The binder covers a mostly helical patch on an Hpt domain-containing protein from Eubacteriales. Lysine and arginine side chains share this surface with aromatic and aliphatic residues and a couple of acidic ones. The binder is a nanobody that reaches the patch with all three CDR loops.

Target sequence: MTLRECYETVGGSYDRVVERLGSAALVDKYIRRVPGDRSYQMLLDAMAAHREEEAFRAAHTLKGFCLTLGLDDLASSAGELTEALRHGRTPEADGLLRKVTADYERTVRAIAQLPARKESAGHI

Starting nanobody: QVQLVESGGGLVQVGGSLRLSCVVSGSTFDTAIVGWYRQAPGKRREMVADIDLDGIADYAGSVKGRFTISRDNAKKTSYLQMNNVKPEDTGVYYCRLVAEGKYWGQGTQVTVSS

Predicted starting complex, target first:
């Protein structure tokens, strides 16, 4: 799977994100950090603990992170969940969390299919 | 509207230290990637350091071990601590914010003198 194909899977624009971040190498560097980003796990934990303000903040952070990296499907679902949490947990929030989880899992699975980053050849 | 204002530039002696600040207004700081770039006369603007929302920093090889990037989300501010400066560190330093778009500050001059 190429970086461009990965962006097709996540509903984003590869060309737009390369322009925004400055190069394909920078896009490749940052997209591989997505599985390690704390916002998703913080969202899951806060939702399970019924910590509604923390859940809202985590959803809002996840949305923003996804917008920055051009993960547009996950940005959209996280945005919907953010609105469903803004003024307290609404009945729709659990269904929207399932949508976020589906988009997140598809996103991290696509990233996991990227080839290992090329290392510099400079050994003696 | 997003605005970035760099400050803290000036004259610094070789081997000395300087701290740059970038204050962001217009409110996408918490989820943005913040970068510091520099441009010497007649050269392309080059990356010096960047930091993501989780605080993971990366550095150009030429500054690694000497410069430290940080962020304070409460103050919407990024800092670049420049230690053990060298003549080649002379240039205009720019703050860059990447969120749903890309934004640049106007820059602050750093001059390293012997």
């Amino acid at each position: 799977m190429t970086l461009r194909e990965c962006y097709e899977t996540v509903g984003g624009s590869y060309d737009r994100v390369v322009e925004r971040l400055g190069s394909a190498a920078l896009v490749d560097k940052y997209i591989r950090r997505v599985p390690g980003d704390r916002s998703y796990q913080m969202l899951l934990d806060a939702m399970a603990a019924h910590r509604e303000e923390e859940a809202f903040r985590a959803a809002h952070t996840l949305k923003g992170f996804c917008l920055t990296l051009g993960l547009d499907d996950l940005a959209s679902s996280a945005g919907e969940l953010t609105e469903a949490l803004r003024h307290g947990r609404t009945p729709e929030a659990d269904g929207l969390l399932r949508k976020v989880t589906a988009d997140y899992e598809r996103t991290v699975r696509a990233i996991a299919q990227l080839p290992a980053r090329k290392e510099s050849a400079g050994h003696i | 509207q997003v605005q970035l204002v760099e400050s803290g530039g000036g004259l610094v002696q070789v081997g000395g230290s300087l701290r740059l600040s970038c204050v962001v207004s217009g409110s996408t700081f918490d989820t943005a990637i913040v970068g510091w770039y520099r441009q010497a006369p007649g050269k392309r603007r080059e990356m010096v350091a960047d930091i993501d929302l989780d605080g993971i920093a990366d550095y150009a090889g030429s500054v690694k071990g000497r410069f430290t990037i940080s962020r304070d989300n409460a103050k919407k501010t990024s800092y670049l601590q420049m230690n053990n400066v060298k003549p080649e560190d002379t240039g205009v330093y720019y703050c860059r914010l990447v969120a749903e778009g890309k934004y640049w500050g106007q820059g602050t001059q750093v001059t390293v003198s012997s």

Every structure here, like every gain, loss or tie in binding, comes from computation rather than measurement. Residues are numbered sequentially along each chain, not by an antibody scheme. Each mutant is made from, and compared with, the best design so far, called the template.

## T to R at position 31

With T to R at position 31, predicted recognition of the target is far poorer. In CDR1, T31 rests against the target's T61 and G64 and makes a backbone hydrogen bond to its T68. The mutant cannot be placed on the target with confidence. A long, charged arginine probably does not fit where a small threonine lies so close to a helix.

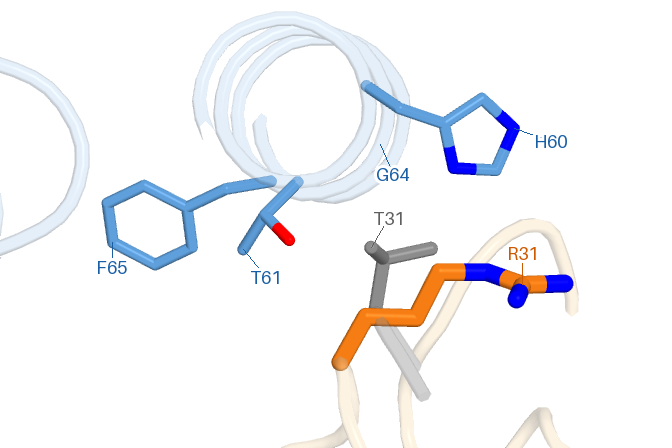
T to R at position 31, with the old side chain in gray, the new one in orange and target residues H60, T61, G64 and F65 in blue. Dashes in these pictures mark polar contacts in a single prediction; the discussion ignores those that don't recur across predictions.

## D to A at position 58

Mutating D to A at position 58 lowers computed affinity relative to the template. This CDR2 aspartate forms salt bridges with the target's K29 and R33. Alanine has no charge to offer and only grazes K29, so the missing ion pairs are the likely cost.

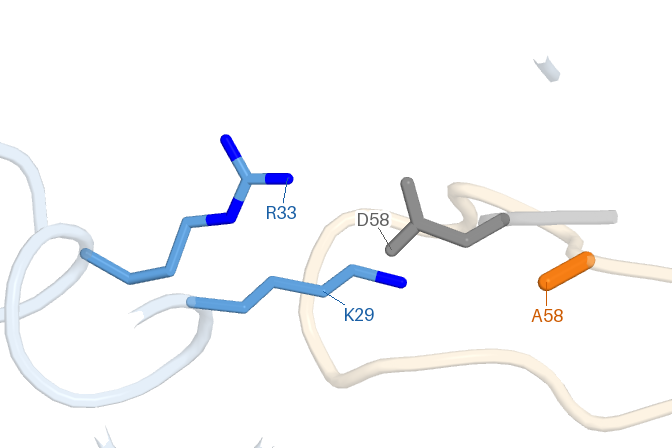
D to A at position 58, beside target residues K29 and R33.

## D to L at position 50

As for D to L at position 50, the nanobody is expected to bind far worse. D50 in CDR2 pairs with the charge of the target's K29 and hydrogen bonds to its Y30. Leucine is similarly branched but can do neither, and no reliable binding arrangement emerges. The polar end of the side chain seems to be what matters.

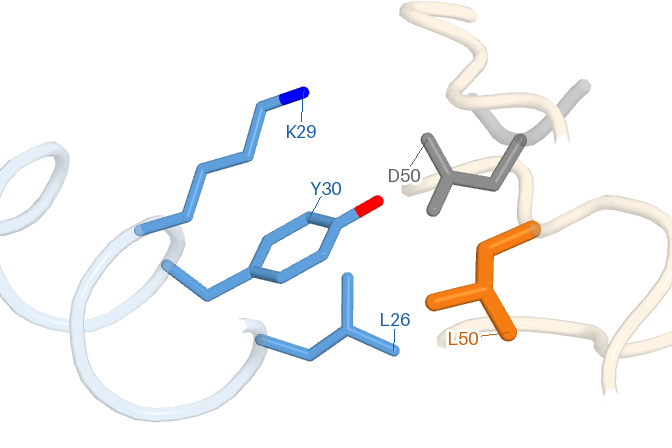
D to L at position 50, with target residues L26, K29 and Y30.

## A to V at position 32

In the mutant with A to V at position 32, modelled recognition is much weaker. A32 in CDR1 only brushes the target's T68, yet valine leaves the whole docking uncertain. The contacts do not explain this, though a branched side chain might disturb the loop's shape.

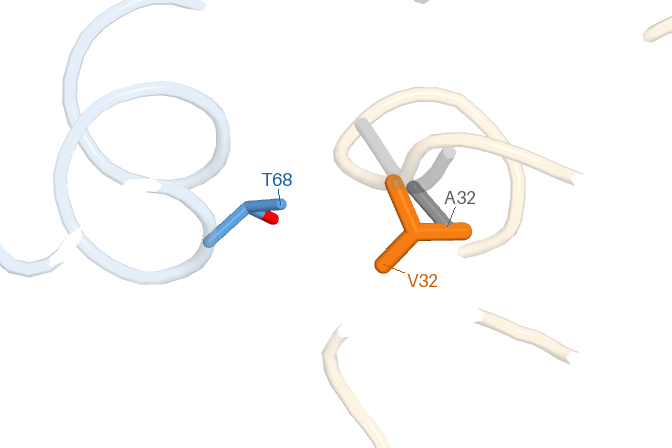
A to V at position 32, laid onto the template's pose near target residue T68.

## E to Q at position 100

Changing E to Q at position 100 leaves predicted affinity level with the template. Both versions of this CDR3 residue make a backbone hydrogen bond to the target's R20, a link that apparently does not need the negative charge. Glutamine adds a contact with the target's L67 to no clear benefit, and E100 stays.

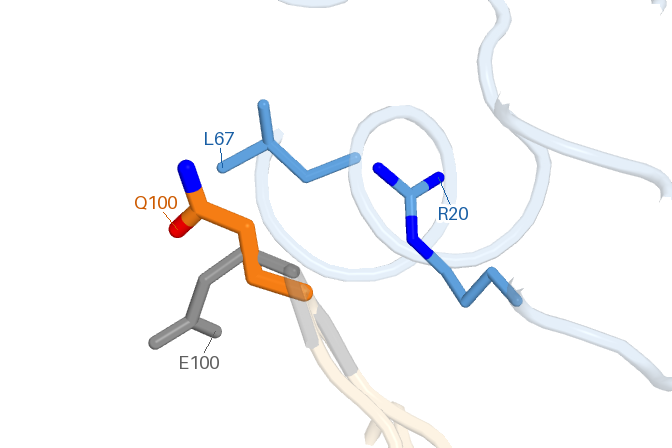
E to Q at position 100, with target residues R20 and L67.

## D to K at position 54

After D to K at position 54, the nanobody is predicted to bind about as well as before. D54 in CDR2 sits near the target's D37, putting like charges together. Lysine removes that pairing but hardly reaches D37. Reversing the charge is apparently not enough, and the mutation is not kept.

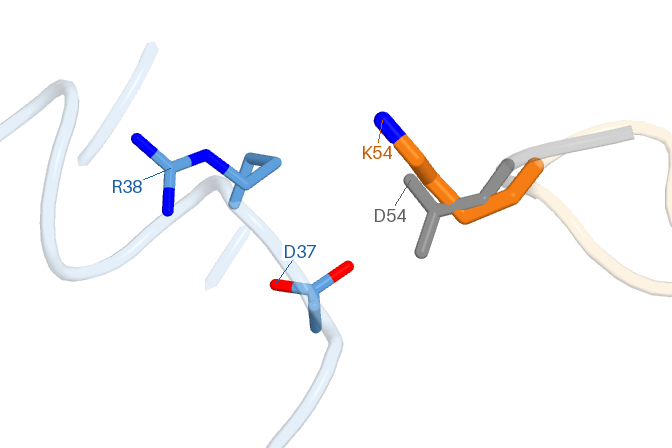
D to K at position 54, near target residues D37 and R38.

## D to R at position 54

With D to R at position 54, computed recognition is better, and this mutant becomes the template. Arginine also removes the like-charge pairing with the target's D37, and it skims target residues R33, G36 and D37. Since lysine brings no gain, arginine's longer reach or broad, flat tip may matter, although such light contacts cannot settle the reason.

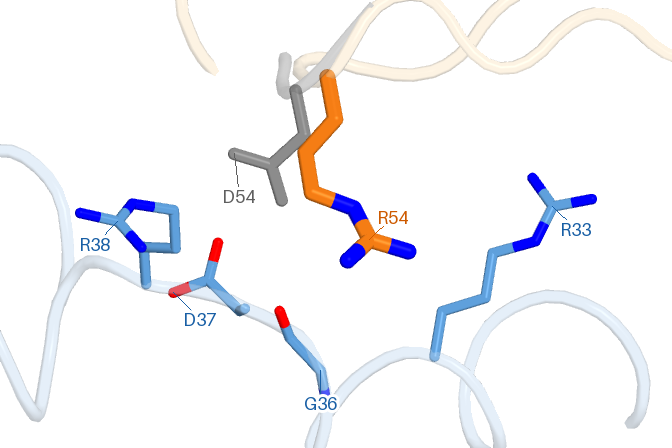
D to R at position 54, with target residues R33, G36, D37 and R38.

## K to E at position 102

Mutating K to E at position 102 gives a predicted affinity that roughly matches the template's. K102 in CDR3 forms a salt bridge with the target's E19, hydrogen bonds to that residue's backbone and leans on its neighbour R20. Glutamate keeps only faint contact with both, while the binder's R96 gains a hydrogen bond to the R20 backbone. That may offset the loss, or the salt bridge may be worth little. The template is unchanged.

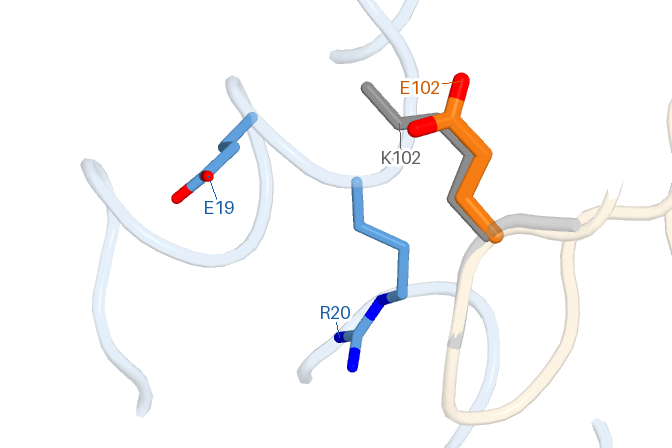
K to E at position 102, beside target residues E19 and R20.

## D to M at position 58

As for D to M at position 58, the modelled nanobody ends up binding far worse. Methionine cannot replace aspartate's salt bridges to the target's K29 and R33, and the complex has no dependable geometry. The drop exceeds alanine's, suggesting that extra length compounds the loss of charge.

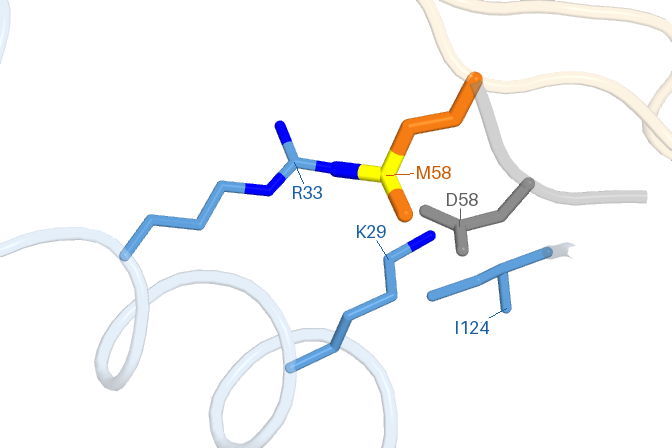
D to M at position 58, with target residues K29, R33 and I124.

## K to S at position 102

In the mutant with K to S at position 102, predicted recognition improves, so S102 joins R54 in the template. Serine gives up lysine's bonds to the target's E19 but still sits against its R20. The binder's R96 again gains a hydrogen bond to the R20 backbone. Because that also happens with glutamate, it is unlikely to be the whole explanation. A small, neutral residue may simply be a better neighbour for R20.

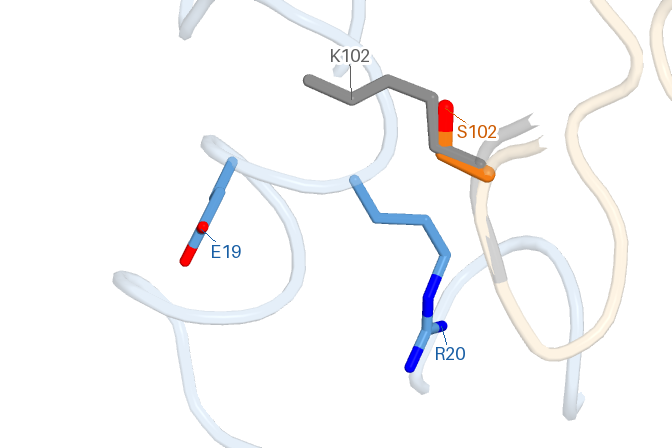
K to S at position 102, beside target residues E19 and R20.

## D to Q at position 58

Changing D to Q at position 58 sharply reduces computed affinity. Glutamine is polar, but it is longer than aspartate and lacks the charge that pairs with the target's K29 and R33. As with methionine, no trustworthy placement results, so polarity alone seems a poor substitute.

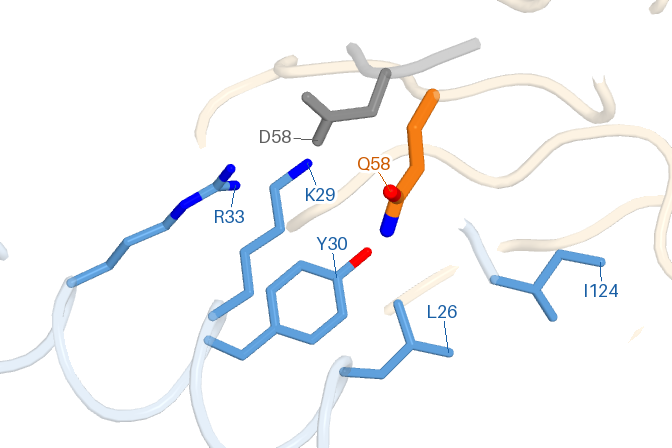
D to Q at position 58, with target residues including L26, K29, Y30 and R33.

## R to I at position 96

After R to I at position 96, the nanobody is expected to bind much worse. R96 reaches from CDR3 to hydrogen bond with the backbone of the target's R20 and L21. Isoleucine, shorter and nonpolar, makes no lasting contact. In CDR2, D50 settles against the target's Y30 while D58 loses its salt bridge to the target's R33, which suggests that R96 helps position the whole binder.

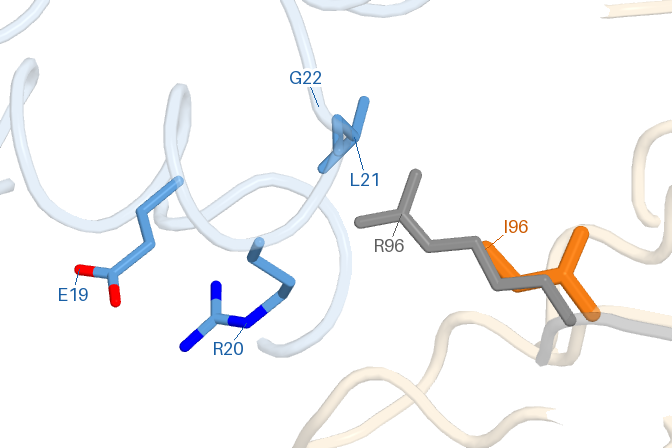
R to I at position 96, near target residues E19, R20, L21 and G22.

## D to S at position 58

With D to S at position 58, modelled recognition is poorer. Serine hydrogen bonds to the target's K29, but the salt bridges to K29 and R33 are gone. Like alanine, it does less harm than the longer replacements, consistent with a site that prefers a side chain both short and acidic.

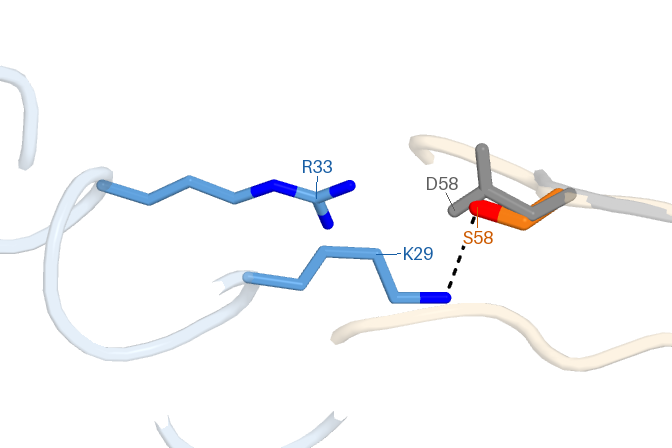
D to S at position 58, beside target residues K29 and R33.

## L to W at position 53

Mutating L to W at position 53 greatly increases predicted affinity, and W53 enters the template. Leucine at this CDR2 position contacts only the target's F65. Tryptophan spreads across target residues R33, V34, F65 and L69 and hydrogen bonds to D37. Its large ring, with a polar NH on one edge, plausibly suits a hydrophobic patch bordered by an acid.

Other binder residues engage more closely too. D50 presses against the target's Y30, while R54 meets the target's D37 and hydrogen bonds to its R33 backbone.

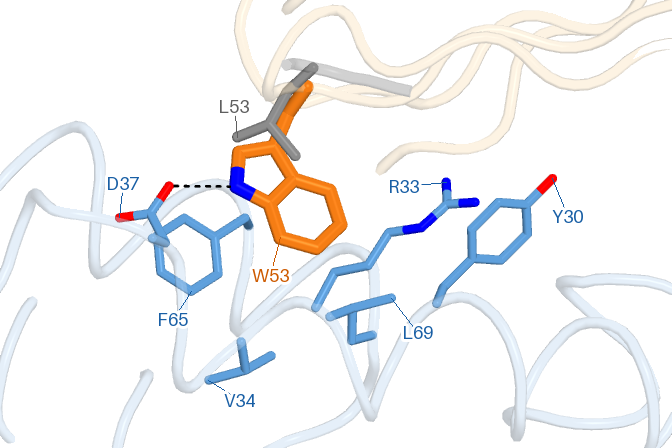
L to W at position 53, among target residues Y30, R33, V34, D37, F65 and L69.

## R to Q at position 54

As for R to Q at position 54, computed binding ends up about the same. In the template, R54 hydrogen bonds to the backbone of the target's R33 and G36 and lies against G36 and D37. Glutamine keeps only the D37 contact, and the binder's W53 loses touch with R33. With tryptophan in place, those backbone bonds appear dispensable, but nothing is gained and R54 stays.

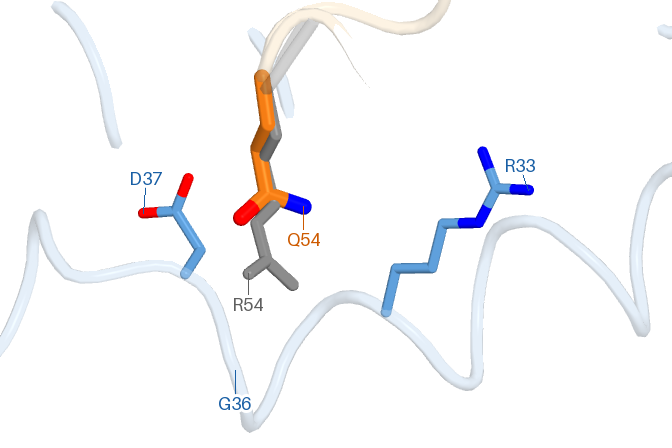
R to Q at position 54, with target residues R33, G36 and D37.

## D to T at position 52

In the mutant with D to T at position 52, predicted recognition is weaker. D52 in CDR2 nestles against the target's Y30 and R33 and forms a salt bridge with the latter, whereas threonine only grazes Y30. The binder's T31 and W53 also lose contact with the target's F65 and V34, respectively.

Nearby, the binder's R54 trades its bond to the R33 backbone for a salt bridge with the target's D37 and a hydrogen bond to its S39, while approaching its positively charged R38. The rearrangement apparently does not make up for the losses.

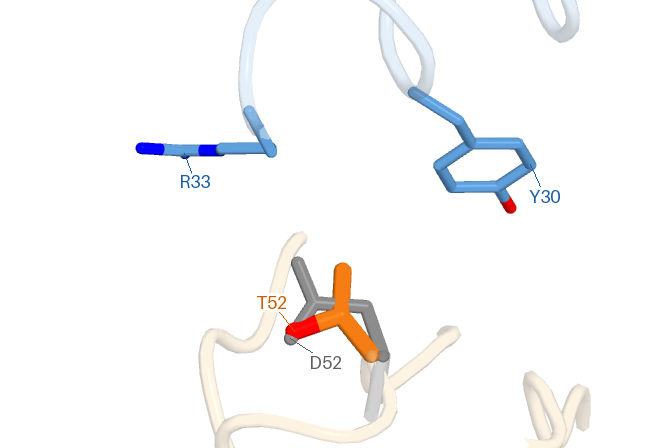
D to T at position 52, beside target residues Y30 and R33.

## R to Y at position 54

Changing R to Y at position 54 drops modelled affinity far below the template's. Tyrosine contacts and hydrogen bonds to the target's D37 but loses arginine's bonds to the R33 and G36 backbone. Glutamine loses those at little cost, so the cause probably lies elsewhere. Here the binder's W53 loses contact with the target's V34 as well as R33, and its D50 no longer presses on the target's Y30. A rigid ring next door may unseat the tryptophan.

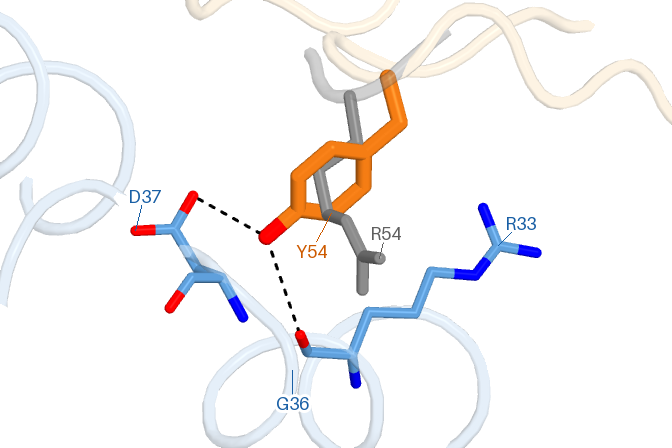
R to Y at position 54, with target residues R33, G36 and D37.

## A to T at position 99

After A to T at position 99, the nanobody is predicted to bind about as well as before. Either residue at this CDR3 position makes only glancing contact with the target's R20, L67 and T68. There seems to be room for threonine but little for it to do, so A99 stays.

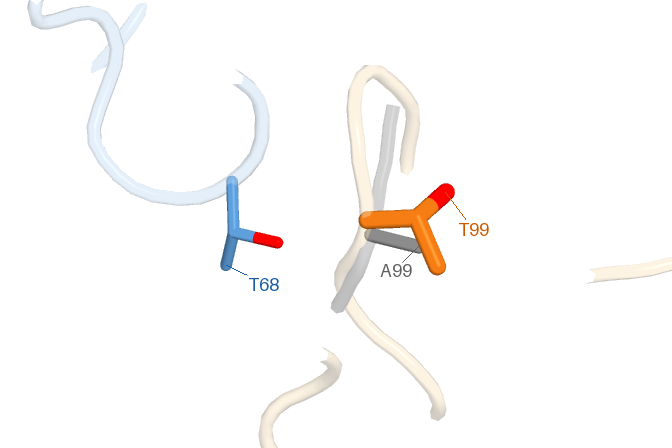
A to T at position 99, near target residue T68.

## The resulting design

The best design carries D to R at position 54, K to S at position 102 and L to W at position 53. It is predicted to bind far better than the starting nanobody, with a confidently modelled interface.

Final nanobody: QVQLVESGGGLVQVGGSLRLSCVVSGSTFDTAIVGWYRQAPGKRREMVADIDWRGIADYAGSVKGRFTISRDNAKKTSYLQMNNVKPEDTGVYYCRLVAEGSYWGQGTQVTVSS

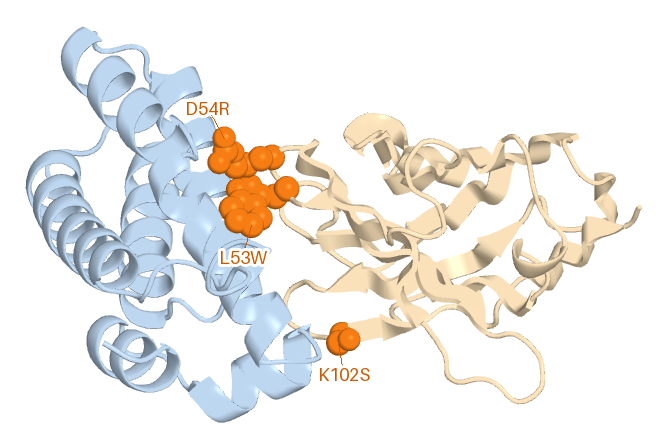
The whole final complex, with the target in pale blue, the binder in pale orange and the side chains that differ from the start as orange spheres.

## What this target wants

The predictions favor short, acidic CDR2 side chains facing the target's K29, Y30 and R33. Every replacement tried for the binder's D50, D52 or D58 does worse, and at position 58 longer neutral residues cost more than small ones. They also favor arginine at position 96, where it reaches the backbone of the target's R20 and L21, and tryptophan at position 53, which covers the hydrophobic patch around the target's F65 and gives the largest computed gain.

At the edges, charge pairing is a weaker guide. Binder position 54 suits arginine and, alongside W53, accepts glutamine, but tyrosine is best avoided. Position 102 does better with a small, neutral serine than with a salt-bridging lysine, and positions 99 and 100 tolerate the modest changes tried. In CDR1, the predictions favor keeping the small T31 and A32 and avoiding the added bulk of arginine at 31 or valine at 32.